The target is small ribosomal subunit protein uS15, from the Terrabacteria group.

Target sequence: MALSKELKAQLVQEFGKNAKDTGSTTVQIAILTKEIDQLNAHLAKNIHDFHSSRSLLIKVGQRRSLINYLKKNDVAAYEEVANKLGFRR

Starting nanobody, numbered sequentially rather than by an antibody scheme: EVQLVESGGGLVQPGGSLRLSCTASGMTSDNYLMGWYRQAPGNQRELAATIFLPDSIYYADSVKGRFTISRDKNTVYLQMNSLKPEDTAVYYCHLVPLSLDRPNPDYWGQGTQVTVSS

Folding the sequences together gives this model.
Amino acid sequence: MALSKELKAQLVQEFGKNAKDTGSTTVQIAILTKEIDQLNAHLAKNIHDFHSSRSLLIKVGQRRSLINYLKKNDVAAYEEVANKLGFRR
Amino acid sequence: EVQLVESGGGLVQPGGSLRLSCTASGMTSDNYLMGWYRQAPGNQRELAATIFLPDSIYYADSVKGRFTISRDKNTVYLQMNSLKPEDTAVYYCHLVPLSLDRPNPDYWGQGTQVTVSS
Repeated sequence: MALSKELKAQLVQEFGKNAKDTGSTTVQIAILTKEIDQLNAHLAKNIHDFHSSRSLLIKVGQRRSLINYLKKNDVAAYEEVANKLGFRR
Repeated sequence: EVQLVESGGGLVQPGGSLRLSCTASGMTSDNYLMGWYRQAPGNQRELAATIFLPDSIYYADSVKGRFTISRDKNTVYLQMNSLKPEDTAVYYCHLVPLSLDRPNPDYWGQGTQVTVSS
């Protein structure tokens, strides 16, 4: 399920370099994290919804790839986004 | 065939703690969602918590803040703290393999009794 416009704008503000930074790796990780949270909540009530469970699997893989990119290429950005989103450990 | 073996249930006083565990076997991949459902006498089975990855967790409102789900490979744990009489139920381990190309069957354990009694 797509995030609301308001939530996306908030994530760009919080994780982006400026209000127009919608494509940065940290913004994308933040967006995916909230989308995964929404899918988890949806699947808790609709466990057999294949479309949603497939989407969960895809989004988790996409986020993992972006996190691995940060770990290799910008450890400071990784540590910041991990701290803000609660990924520590 | 997927098999789920639960353990850790028992009798505890209100405010007490229990830790449930469930070990899964027979899966064909590592992509599966695990969780705990519970069924109190006279009620329908309800979800308590699910986990796919350490950062992909859901809690029902009734247990949030008191229960913690975690996973180590094919074993899922439910740490239950601050237990209340209304937590009394049979707790069932649940597993759903996730797939990109076909619907998800689900699998259930035999259940373990948790009783919170003053």

All structures and outcomes here are computed, so each verdict reflects a predicted interface and not a measurement.

## Trial 1: Positions 57, 58 and 106

The binder swaps I57V, Y58H and D106N are together computed to be neutral, and the starting sequence remains the working design. In CDR2, Y58 lies against target N40, A41 and A44, while the smaller histidine keeps only A41. Either residue at binder position 57 merely grazes the target. In CDR3, N106 preserves the hydrogen bond to target H48. New hydrogen bonds from binder Y37 and T50 may offset the lost packing.

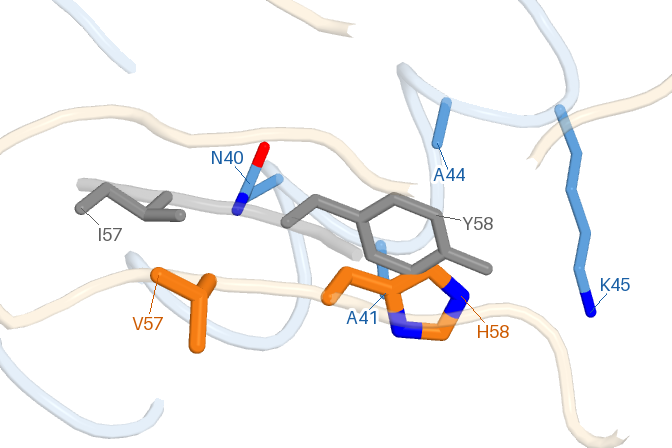
Y58H and I57V near target N40, A41, A44 and K45, with old side chains in gray, new ones in orange and target residues in blue. Dashes in these pictures mark polar contacts in a single prediction; the text counts only contacts that most of the models share.

## Trial 2: Positions 54 and 104

P54Q with N104P is favored by the calculation, and both swaps enter the working design. Neither new residue makes much contact: Q54 brushes target R88, and P104 gives up the asparagine's hydrogen bond to target S53. Elsewhere, binder S56 gains hydrogen bonds to target D37 and, through its backbone, N40, while binder L98 reaches target L56. Because proline restricts the backbone, removing one from CDR2 and adding one to CDR3 may act through loop shape.

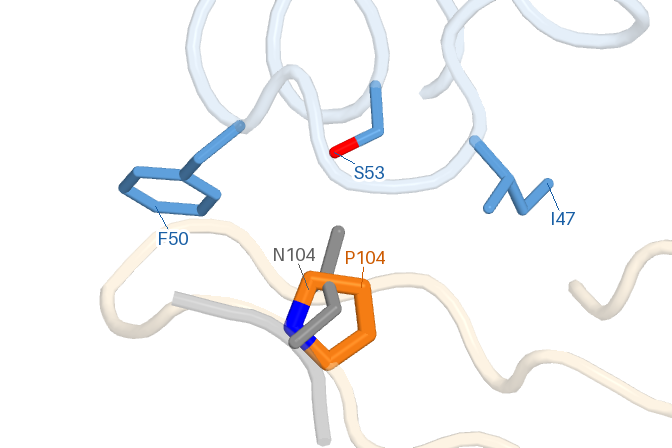
N104P beside target I47, F50 and S53.

## Trial 3: Positions 97 and 106

P97L and D106E make no appreciable computed difference and are not kept. Binder position 97 has no stable contact as either residue. The longer E106 rests against target H48 and hydrogen-bonds to it, where aspartate only skims it. That gain may be balanced by the loss of binder D55's salt bridge to target R63 and binder L98's contact with target L57.

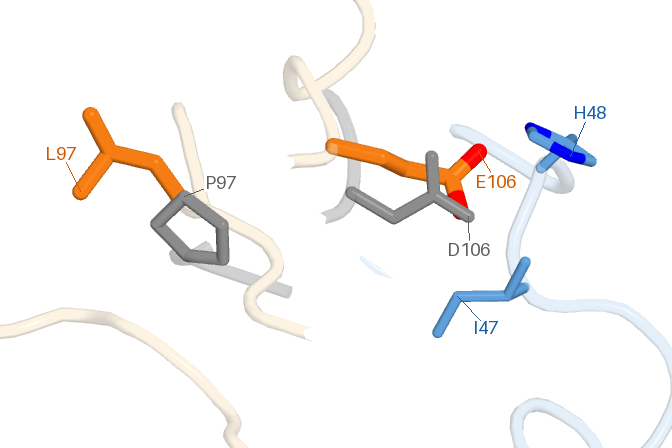
D106E and P97L with target I47 and H48.

## Trial 4: Positions 52 and 55

The pair F52A and D55G is computed to be unfavorable. The ring of binder F52 covers a hydrophobic patch formed by target I36, L56 and V60, whereas alanine only brushes target N40. Glycine removes D55's salt bridge to target R63 and its packing against target F87. Nonpolar contact and charge pairing disappear together, so the cost cannot be assigned to either.

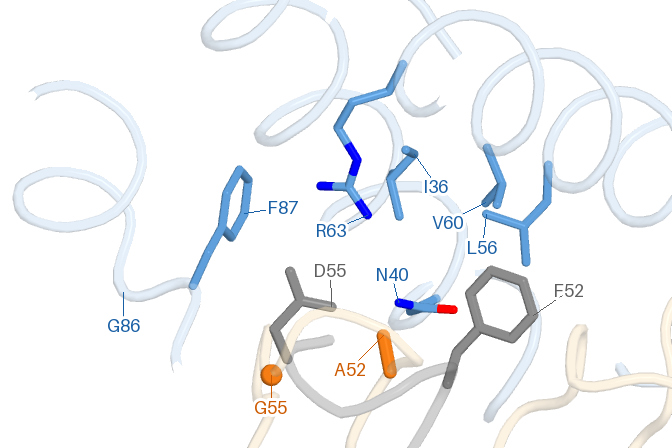
F52A and D55G with target I36, N40, L56, V60, R63 and F87.

## Trial 5: Positions 52 and 56

The calculation disfavors F52S combined with S56R. Serine at binder position 52 trades the ring's hydrophobic contacts for a hydrogen bond to target N40. R56 lies against target D37 but lacks the hydrogen bonds that S56 makes to target D37 and N40, and the salt bridge to target R63 also goes. A short, well-placed hydroxyl may suit this polar spot better than a long, charged side chain.

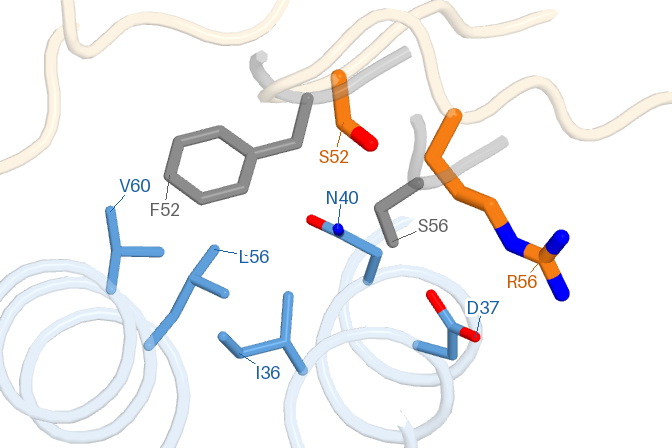
S56R and F52S among target I36, D37, N40, L56 and V60.

## Trial 6: Positions 98 and 103

L98M and P103K, both in CDR3, are disfavored by the calculation. Methionine keeps leucine's contact with target L57 but exchanges target L56 for the polar S53. Lysine leaves target F50, against which the proline sits, for target H48. Proline rings often fit well against aromatic faces, so poorer nonpolar packing at either site is a plausible cause.

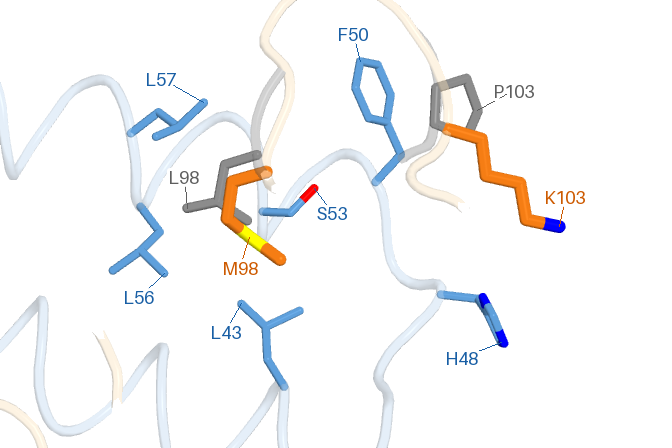
L98M and P103K near target H48, F50, S53, L56 and L57.

## Trial 7: Positions 54 and 55

Together, Q54T and D55G are computed to be unfavorable. T54 forms a hydrogen bond to target R63, but G55 loses the salt bridge to that arginine and the contact with target F87. Neighboring binder S56 also loses its bond to target D37 and its backbone bond to target N40. The flexibility of glycine may loosen this stretch of CDR2.

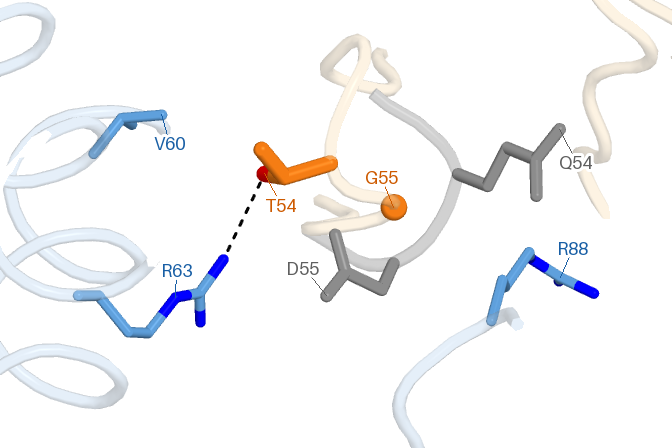
Q54T and D55G near target V60, R63 and R88, with the old binder laid onto the new pose.

## Trial 8: Positions 33 and 100

L33Q with L100F is disfavored by the calculation. In CDR1, L33 lightly contacts target N40, L43, I47 and L56, and glutamine retains only a faint touch on I47. F100 reproduces leucine's contacts with target R54, L57 and I58. A polar amide facing a largely hydrophobic surface may be the problem, although binder S56 also loses hydrogen bonds and the larger F100 could contribute.

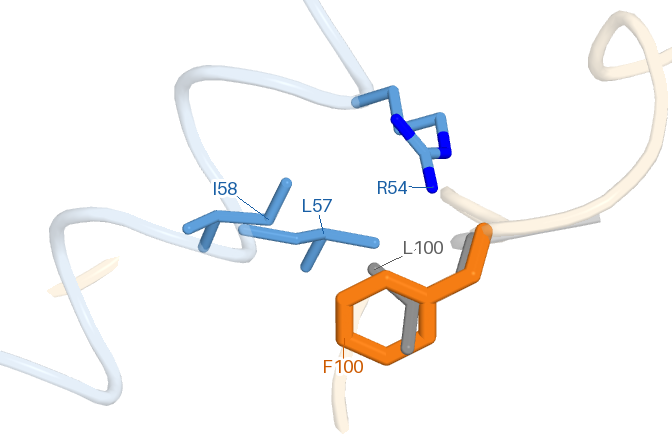
L100F against target R54, L57 and I58.

## Trial 9: Positions 33, 52 and 101

The set L33F, F52A and D101Y is computed to be strongly favorable, and all three swaps join the working design. F33 settles against target L43, I47 and L56, which leucine hardly reaches. A52 rests on target N40, and binder L53 gains a backbone hydrogen bond to that residue while moving from target V60 to L56. Target R63 exchanges its salt bridge with binder D55 for a hydrogen bond with binder Q54. Y101, like the aspartate it replaces, only grazes target F50.

F52A belongs to an unfavorable pair in trial 4, so its effect may depend on context. One reading is that the ring at binder position 33 takes over the hydrophobic role while a small residue at 52 lets CDR2 reseat. No swap is isolated here, however.

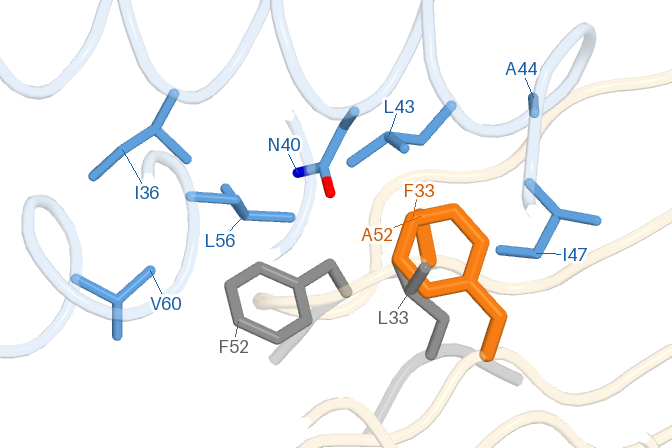
L33F and F52A with target I36, N40, L43, I47, L56 and V60.

## Trial 10: Positions 52, 96 and 100

A52L, V96S and L100F are strongly disfavored as a group. L52 reaches target L56, while binder L53 loses both that contact and its backbone bond to target N40, suggesting that the added bulk displaces the loop. S96 gives up valine's contact with target I47. F100 makes a backbone hydrogen bond to target R54 and keeps target I58, but no longer covers L57.

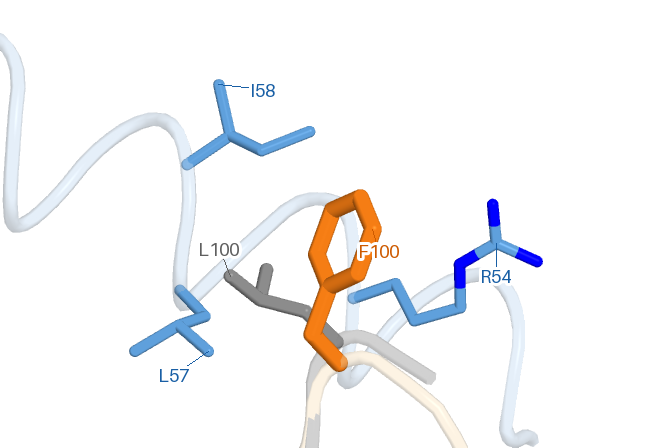
L100F beside target R54, L57 and I58.

## Trial 11: Positions 57 and 106

The calculation is indifferent to I57T with D106E, and the working design stands. Binder position 57 makes no lasting contact before or after. E106 retains the hydrogen bond to target H48 and adds packing there, while binder S56 disengages from target N40. Either acidic side chain appears able to serve the histidine.

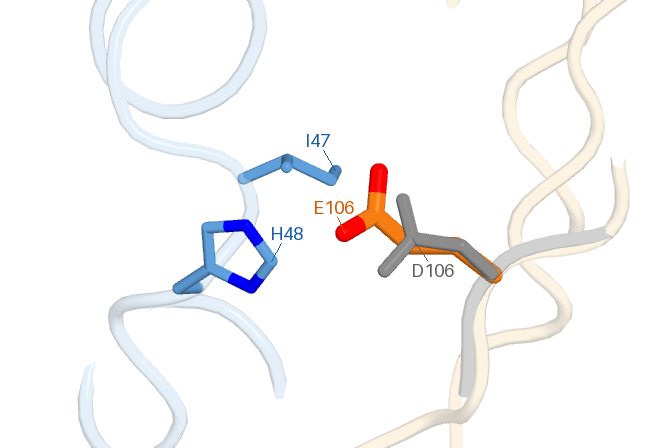
D106E next to target I47 and H48.

## Trial 12: Positions 31, 33 and 106

Combining N31S, F33L and D106E is computed to be strongly unfavorable. Leucine at binder position 33 keeps target L43 but loses I47 and L56, and the shorter S31 scarcely reaches target L57. Binder L53 slips back to target V60 and loses its backbone bond to target N40. Since D106E appears in neutral trials, the CDR1 swaps are the likelier causes. As in trial 4, the binder has a ring at neither 33 nor 52.

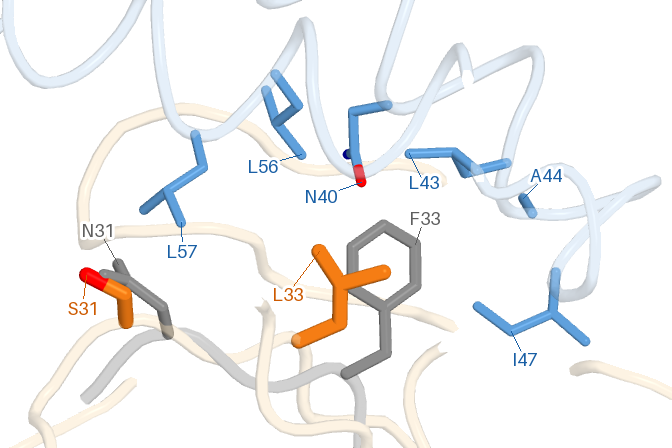
F33L and N31S with target N40, L43, I47, L56 and L57.

## Trial 13: Positions 33, 98 and 99

The calculation strongly disfavors F33S, L98F and S99Y together. S33 leaves the hydrophobic patch almost entirely. F98 spreads over target I47 and L56 in addition to S53 and L57, while Y99 stays as peripheral as serine. Binder A52 and Y58 both lose their packing against target N40. In this combination, a ring supplied from CDR3 does not seem to replace the one at 33.

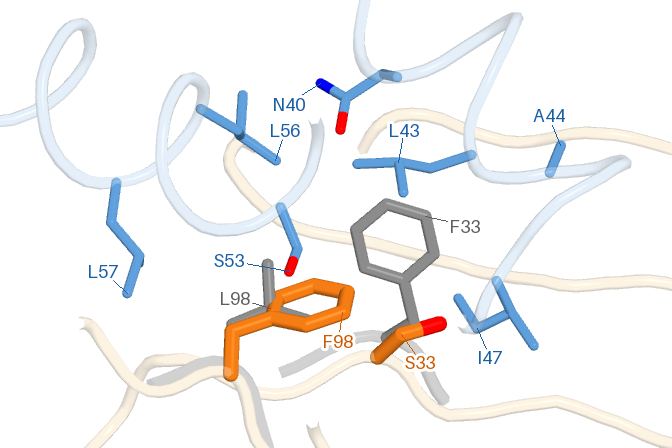
L98F and F33S among target L43, I47, S53, L56 and L57.

## Trial 14: Positions 31, 50 and 106

N31S, T50R and D106E are computed to be strongly unfavorable. Where T50 only brushes target A44, R50 hydrogen-bonds to its backbone and lies against target I47. E106 still engages target H48. On the other side of the balance, S31 largely withdraws from target L57, and binder Y58 loses its bond to the backbone of target A41. These contacts do not readily explain so large a drop, though confining a charged arginine may be costly.

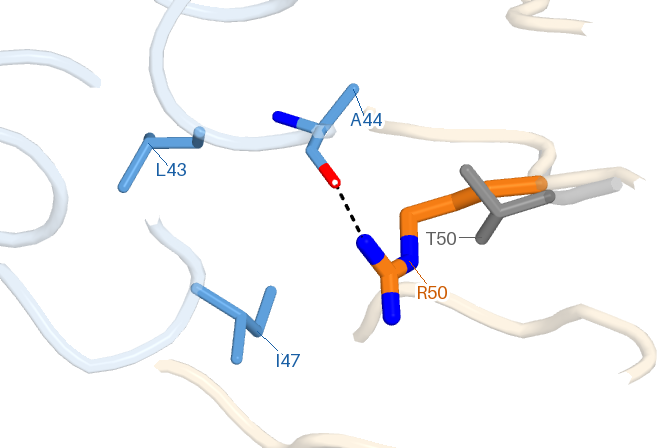
T50R near target L43, A44 and I47.

## Trial 15: Positions 98 and 106

L98S paired with D106T is strongly disfavored by the calculation. In the working design, L98 lies against target S53 and L57, and D106 hydrogen-bonds to target H48. The variant cannot be placed reliably on the target, so its contacts are unknown. Weakening separate footholds of CDR3 at once is a possible explanation.

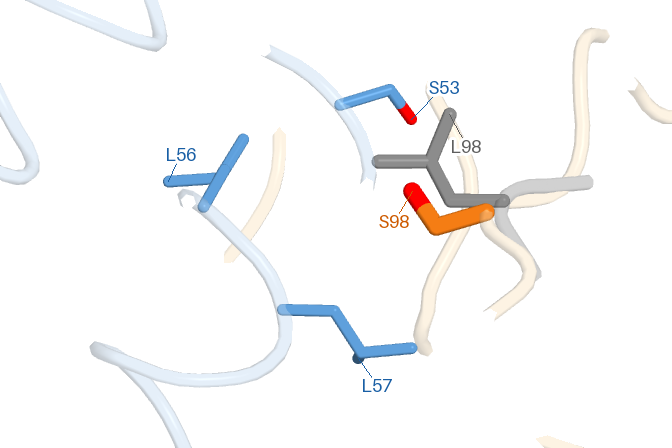
L98S with target S53, L56 and L57.

## Trial 16: Positions 33, 57 and 106

The swaps F33N, I57T and D106E are computed to be unfavorable. Because the last two are neutral together in trial 11, the comparison points to F33N. Asparagine keeps contact with target I47 but loses L43 and L56, and binder L53 also leaves target L56. New contacts from binder T50 to target A44 and I47 may soften the loss, but a small amide seems a poor match for this nonpolar surface.

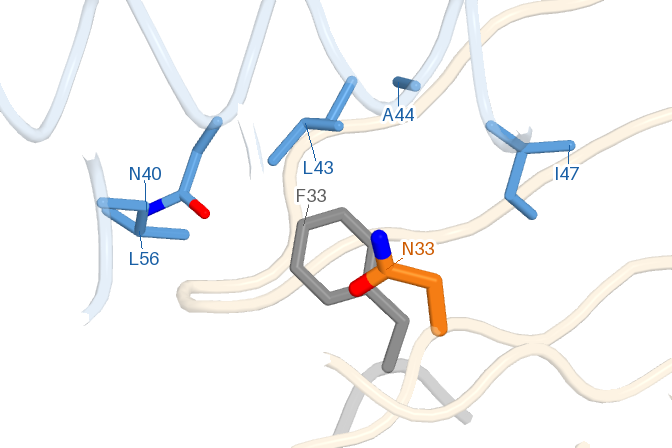
F33N facing target N40, L43, A44, I47 and L56.

## Trial 17: Positions 33 and 100

F33V with L100W is computed to be strongly unfavorable. Valine is hydrophobic, yet it makes no stable target contact from binder position 33, which suggests that reach matters as well as nonpolar character. W100 touches target L57 and I58 just as leucine does, finding no new partner for its bulk. Binder Y58 also loses its packing against target N40 and its hydrogen bond to target A41.

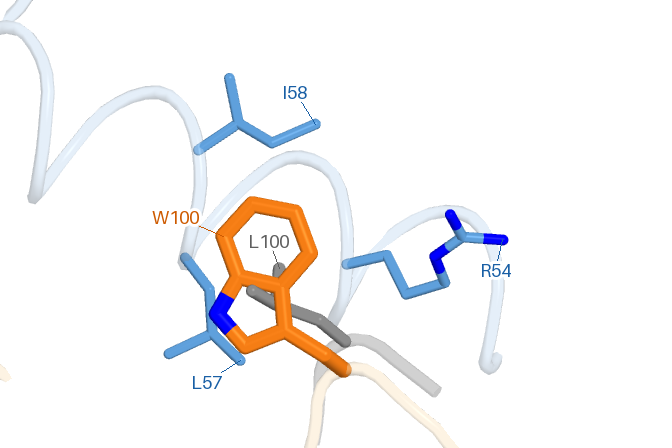
L100W alongside target R54, L57 and I58.

## Trial 18: Positions 58 and 103

The calculation strongly disfavors Y58G with P103T. Y58 lies along the target helix at N40, A41 and A44 and hydrogen-bonds to the A41 backbone, whereas glycine keeps only a trace of contact with A44. T103 loses most of proline's contact with target F50, and binder S56 loses its bond to target N40. Both swaps strip away packing, so either may account for the result.

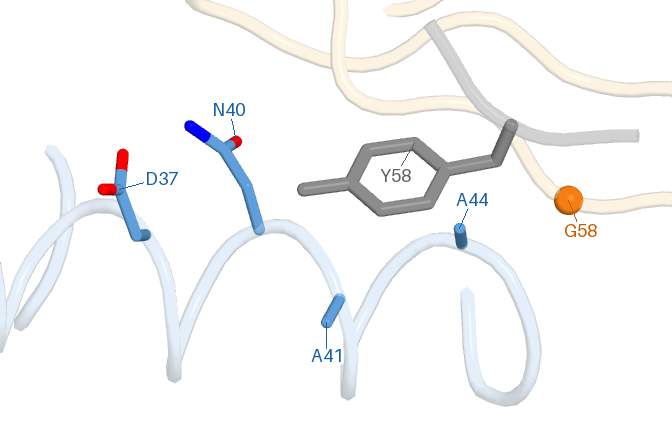
Y58G beside target D37, N40, A41 and A44.

## Trial 19: Positions 58 and 98

Y58I and L98R are computed to be neutral and are not carried forward. Isoleucine covers target N40, A41 and A44 without tyrosine's hydrogen bond, hinting that coverage is what matters there. R98 keeps target L57, reaches L43 and hydrogen-bonds to the backbone of I47. Its long aliphatic stem may stand in for leucine while its charged tip finds a polar partner.

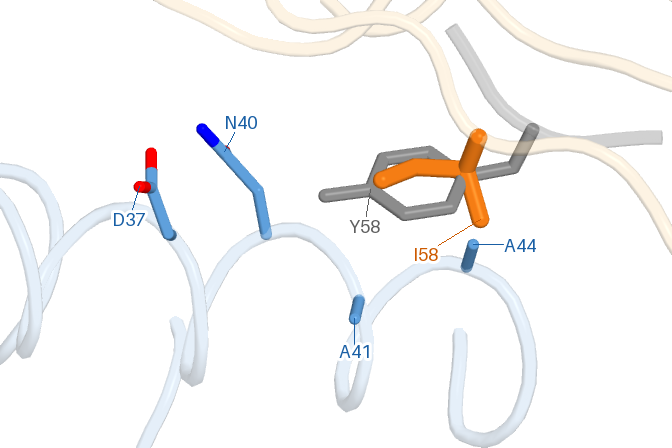
Y58I against target D37, N40, A41 and A44.

## What this target wants from a binder

The best design is the one from trial 9, carrying L33F, F52A, P54Q, D101Y and N104P. The calculation strongly favors it over the start, and its interface is predicted with moderate confidence.

Final sequence: EVQLVESGGGLVQPGGSLRLSCTASGMTSDNYFMGWYRQAPGNQRELAATIALQDSIYYADSVKGRFTISRDKNTVYLQMNSLKPEDTAVYYCHLVPLSLYRPPPDYWGQGTQVTVSS

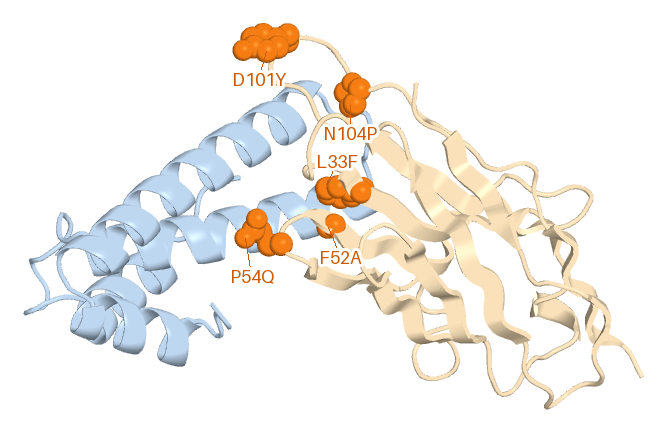
The whole final complex, with the target in pale blue, the binder in pale orange and the side chains that differ from the start as orange spheres.

The predictions favor a large hydrophobic side chain over target L43, I47 and L56. Phenylalanine at binder position 33, accompanied by alanine at 52, is the best arrangement tried. Every variant that replaces this ring with leucine, valine, serine or asparagine is disfavored, although only asparagine is separated from its companion swaps.

In CDR2, the favored pattern mixes packing with hydrogen bonds. Binder S56 and the backbone of L53 bond to target N40, and binder Q54 bonds to target R63. Binder position 58 appears to need enough bulk, from tyrosine or isoleucine, to cover target N40, A41 and A44.

In CDR3, the predictions favor compact nonpolar residues: V96 at target I47, L98 and L100 around target L57 and I58, and P103 at target F50. N31 adds contact with target L57 from CDR1. Binder position 106 supplies a hydrogen bond to target H48 and tolerates aspartate, glutamate or asparagine, while the swaps tried at 57 and 97 appear to matter little.

The changes to avoid, inferred mostly from combined swaps, are glycine at binder position 55 or 58, serine at 31, 96 or 98, arginine at 50 or 56, and added bulk at 52 once F33 is present. Large aromatic residues at 98 or 100 bring no predicted benefit in any combination tried.